Designing a small binder for a Chitinophaga GreA/GreB family elongation factor

The site on this elongation factor posed a mixed chemical problem: an exposed strand offered backbone hydrogen bonds, while nonpolar side chains lay among charged ones. A binder had to cover the greasy surface without stranding polar groups. All structures and outcomes here came from computation, and none was measured.

Target: MNITQKSQPIIHQDDHAIILTYLGTEATDPLKTKLEQAKIVPQDEFPRDVVRLHSRVVVRDKMARMNFTYHMALPGSNQSVVAPIGMAILGLQKGEEVRLQERNGKKYYIVMEVSNPTS

Starting binder: NPADGIDFELEINGSIAGLARVVRRVERHRLSERRLRLVVESLYDHARDQGLTVREIKRAFRRYPRAYRVLLEVVRERERQERRERQ

The binder's first strand paired with target R65, N67 and T69, and its second helix lay across target M66 and F68. Each candidate mutated the running best, initially this starting binder, and was compared with it.

In F8L/Q50K, binder F8 had rested on target M66, and the backbone of binder Q50 had bonded to target N78. The pair was predicted to be harmful. Leucine kept phenylalanine's contacts, but lysine lost the bond, and binder L10 let go of target F68 and T69. Weaker strand pairing may have been the cost, though either mutation could have caused it.

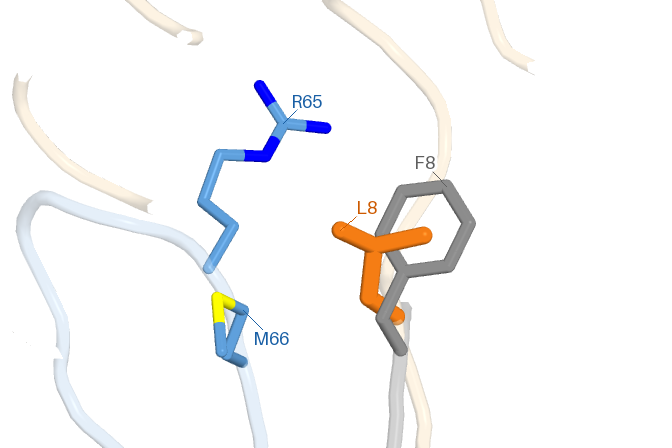
F8L near target R65 and M66, with the old side chain gray, the new one orange and target residues blue. In every panel, a dashed line is a polar contact in that particular model; the text follows the consensus of the predictions, so the two can differ.

D4S/D45T replaced two binder aspartates: D4 grazed target R65, and D45 formed a salt bridge with target K107. The mutations were predicted to be harmless. Threonine lost the bridge, but binder E41 formed one with the same lysine, perhaps compensating.

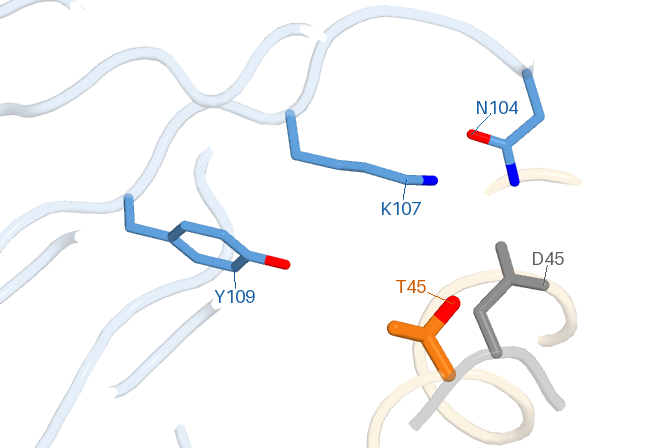
D45T beside target K107 and Y109.

H46M/Q81E changed a histidine lying against target F68 and a glutamine skimming target N104. Predicted affinity rose, making this the running best. Methionine reached target F68, Y70 and I85, while glutamate settled against target N104. A flexible, nonpolar chain plausibly suited that greasy patch better than histidine, although the mutations were not tested separately.

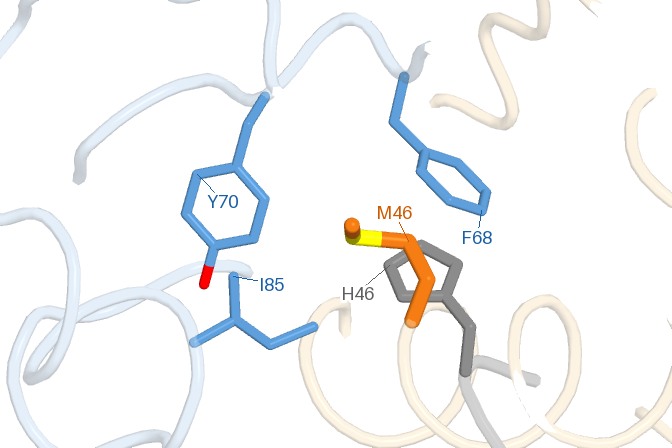
H46M among target F68, Y70 and I85.

L10K/L43V altered two binder leucines that both touched target M66 and F68; L10 also paired with the target's strand. The mutations were predicted to destabilize the complex severely. No reliable binding arrangement emerged. Burying a charge while shortening a neighboring side chain may have disrupted the nonpolar center.

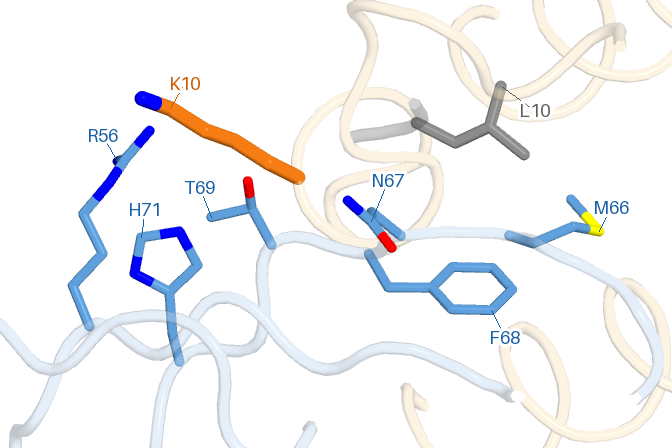
L10K laid onto the earlier design's pose, near target M66, N67, F68 and T69.

In R35Q/E85R, binder R35 had bonded to the backbone of target A64 and leaned on target R65 despite their like charges. Binder E85 had touched target R103. This candidate was expected to be a weaker binder. Glutamine hardly reached target R65, the new arginine found no steady partner, and binder D7 and F8 lost their bonds to target R65. Position 35 may have braced that end of the strand.

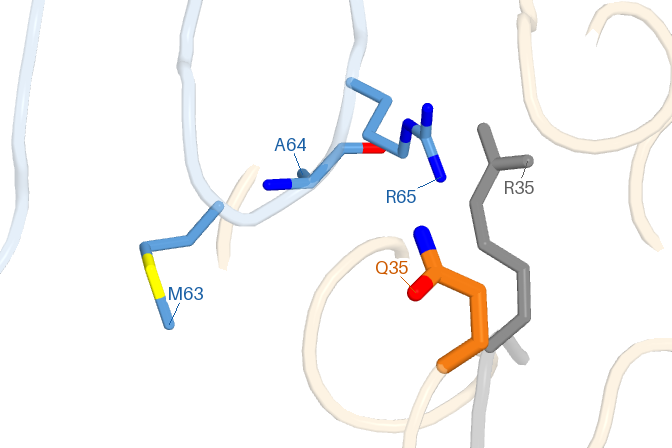
R35Q near target A64 and R65.

D49W replaced an aspartate that touched target A83 and I85 and bonded to the latter's backbone. It was predicted to improve binding and was carried forward. Tryptophan spread across target P84, I85, L100 and Y109. Covering this nonpolar patch with a broad ring apparently outweighed the lost hydrogen bond.

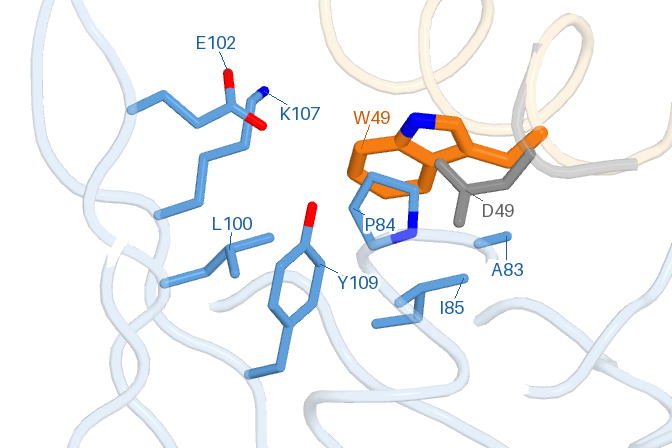
D49W among target P84, I85, L100 and Y109.

L10V/I12F changed the strand leucine resting on target F68 and a loop isoleucine that only brushed target T69. The pair was predicted to stabilize the complex and became the running best. Valine preserved leucine's contacts, phenylalanine joined it against target F68, and binder E9 and E11 bonded to target N67 and H71, respectively. Valine's preference for strands and the added aromatic contact could each have contributed.

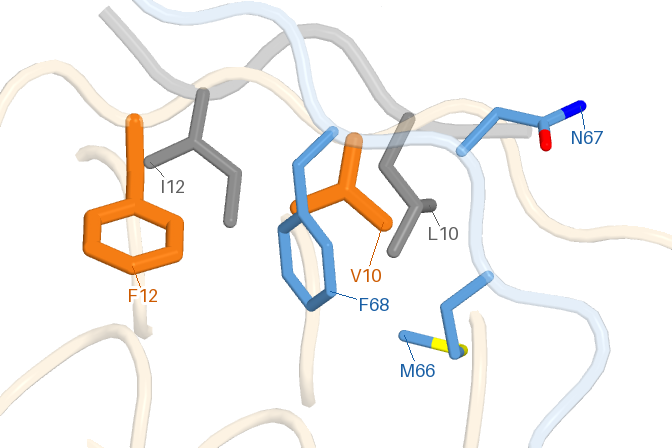
L10V and I12F beside target M66, N67 and F68.

L43A shortened a binder leucine seated on target M66 and F68. Predicted affinity fell. Alanine scarcely reached either residue, so this single mutation probably left a gap in the nonpolar center.

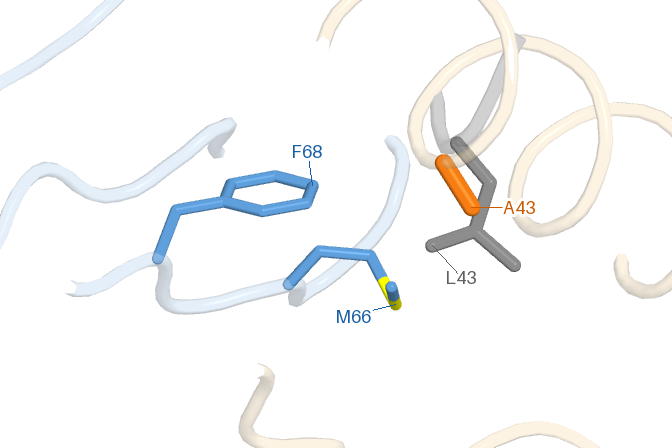
L43A opposite target M66 and F68.

R35F/E81Q replaced the arginine contacting target A64 and R65 and restored glutamine at binder position 81, then only just touching target N104. Predicted affinity was essentially unchanged, and the running best stayed. Phenylalanine lay against target A64 and R65, and glutamine against target N104. Surface contact could apparently substitute for arginine's hydrogen bond.

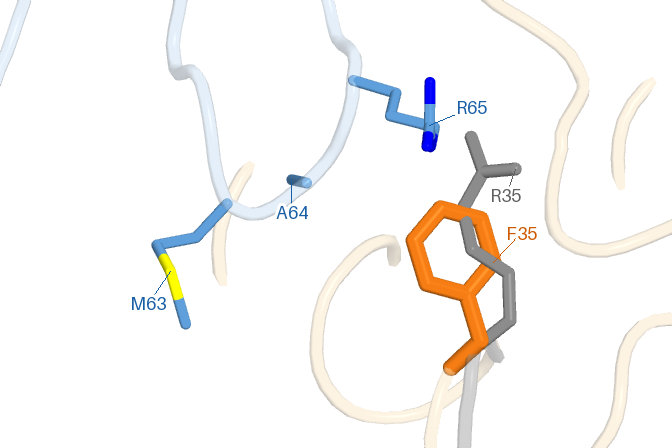
R35F beside target A64 and R65.

In G5Q/M46I, the backbone of binder G5 had bonded to target R65, while binder M46 had spanned target F68, I85 and Y109. The pair was predicted to impair binding. Glutamine kept the backbone bond, but isoleucine reached only target F68, and binder V10 lost its hold on target F68 and T69. The shorter, branched chain probably fitted less well than methionine, though G5Q may have contributed.

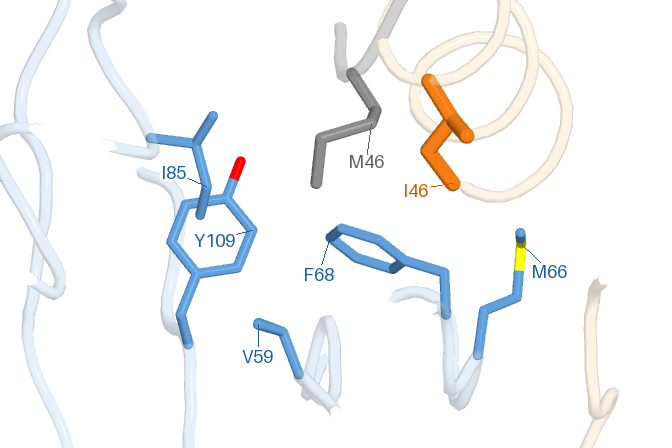
M46I near target F68, I85 and Y109.

I6D/S42Y changed an isoleucine at the fringe of target R65 and a serine that bonded to target D61 and touched target F68. The result was expected to be a much weaker binder. Tyrosine reached target F68, Y70 and the T69 backbone, but the binder shifted, losing the bond to target D61 and the contact between binder L43 and target M66. Aspartate remained peripheral. The ring was probably too bulky for serine's place.

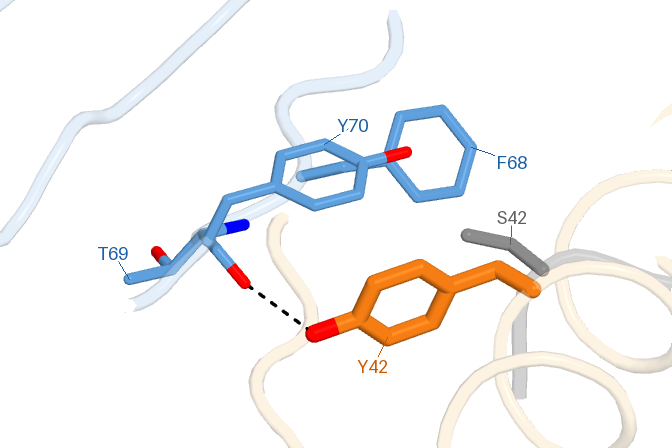
S42Y near target F68, T69 and Y70, with the old binder laid onto the new pose.

R35E/W49H altered the arginine beside target A64 and R65 and the tryptophan covering the patch around target I85. Predicted affinity fell sharply. Glutamate made no lasting contact, despite its charge complementing target R65, and histidine touched only target P84. Binder D7 and F8 again lost their bonds to target R65. Two separate supports seemed to have weakened together.

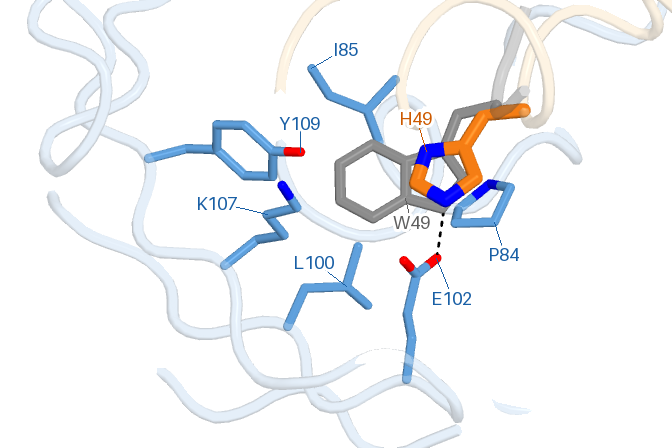
W49H near target P84, I85, L100 and Y109.

N13K/E41L replaced an asparagine against target Q79 and a glutamate that grazed target K107. The pair was predicted to be harmless, without displacing the running best. The new lysine's backbone bonded to target N78, while leucine stayed marginal, suggesting tolerant positions at the rim.

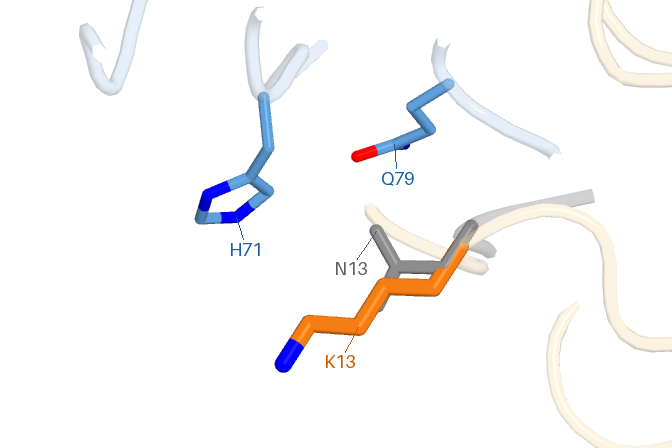
N13K near target H71 and Q79.

E85L changed the binder glutamate touching target R103. It was predicted to leave binding about the same. Leucine had no steady target partner, so the original contact probably contributed little.

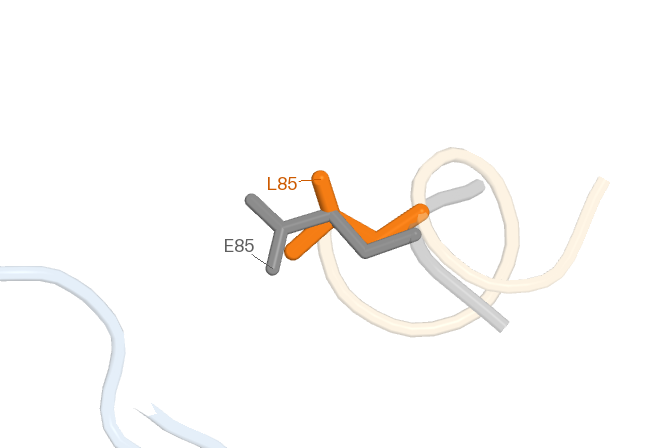
E85L, with the old binder laid onto the new pose and no target residue close enough to draw.

In S42H/Q50H, binder S42 had bonded to target D61 and touched target F68, while binder Q50 had rested on target Y70 and Q79. The pair was predicted to be very harmful. Histidine 42 bonded to target D61 and Y109, but histidine 50 largely withdrew, and binder L43 lost target F68. As with tyrosine, a ring at 42 may have crowded out neighboring contacts, although Q50H could have shared the blame.

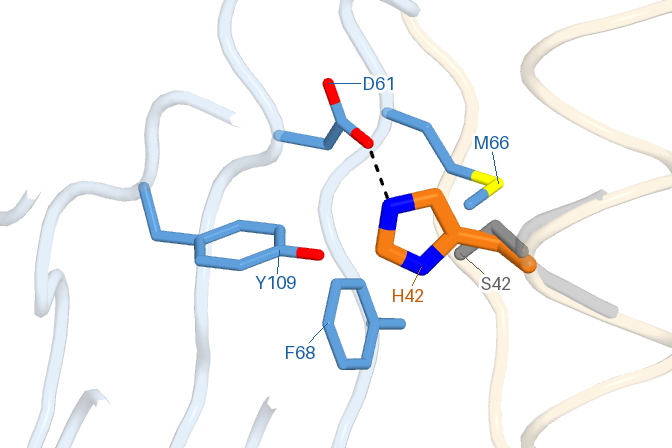
S42H among target D61, M66, F68 and Y109, with the old binder laid onto the new pose.

D7L/E11L removed binder D7's salt bridges to target R60 and R65 and binder E11's hydrogen bond to target H71. Predicted affinity held roughly level. Leucine 7 lay along both arginines and target M66 and N67, while leucine 11 only skimmed target T69. Nonpolar contact may have offset the lost polar bonds.

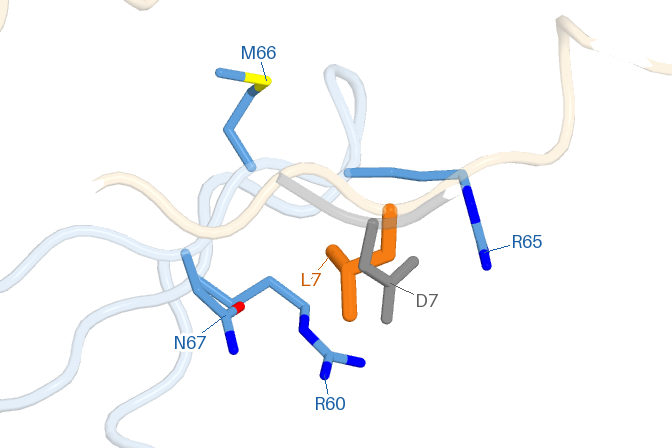
D7L beside target R60, R65, M66 and N67.

The overall best design carried L10V/I12F/H46M/D49W/Q81E and was expected to be a far stronger binder than the start, with a confidently modelled interface.

Final binder: NPADGIDFEVEFNGSIAGLARVVRRVERHRLSERRLRLVVESLYDMARWQGLTVREIKRAFRRYPRAYRVLLEVVREREREERRERQ

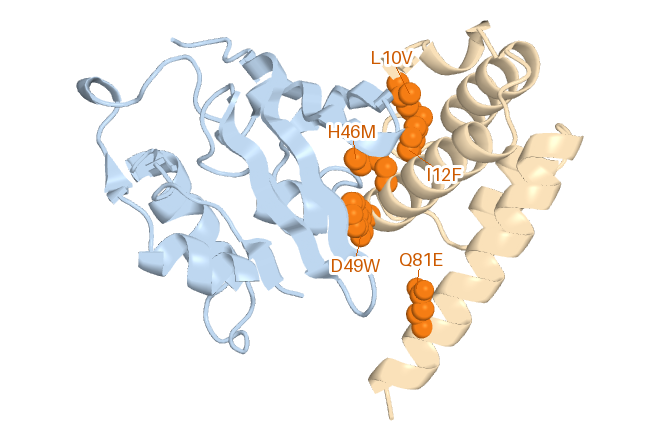
The whole final complex, with the target pale blue, the binder pale orange and side chains differing from the start as orange spheres.

The predictions favored backbone pairing of binder positions 8 and 10 with target R65, N67 and T69, backed by nonpolar cover over target M66 and F68. That meant phenylalanine at binder positions 8 and 12, valine at 10 and leucine at 43. They also favored flexible methionine at 46, tryptophan at 49 over target P84, I85, L100 and Y109, small serine at 42, and arginine or phenylalanine at 35 against target A64 and R65. Individual salt bridges appeared replaceable, and binder positions 13, 41 and 85 tolerated the harmless mutations described above.

The predictions disfavored shrinking binder L43 to alanine. On the less certain evidence of paired mutations, they also argued against a charge at 10, rings at 42, glutamine or glutamate at 35, isoleucine at 46, histidine at 49, and lysine or histidine at 50.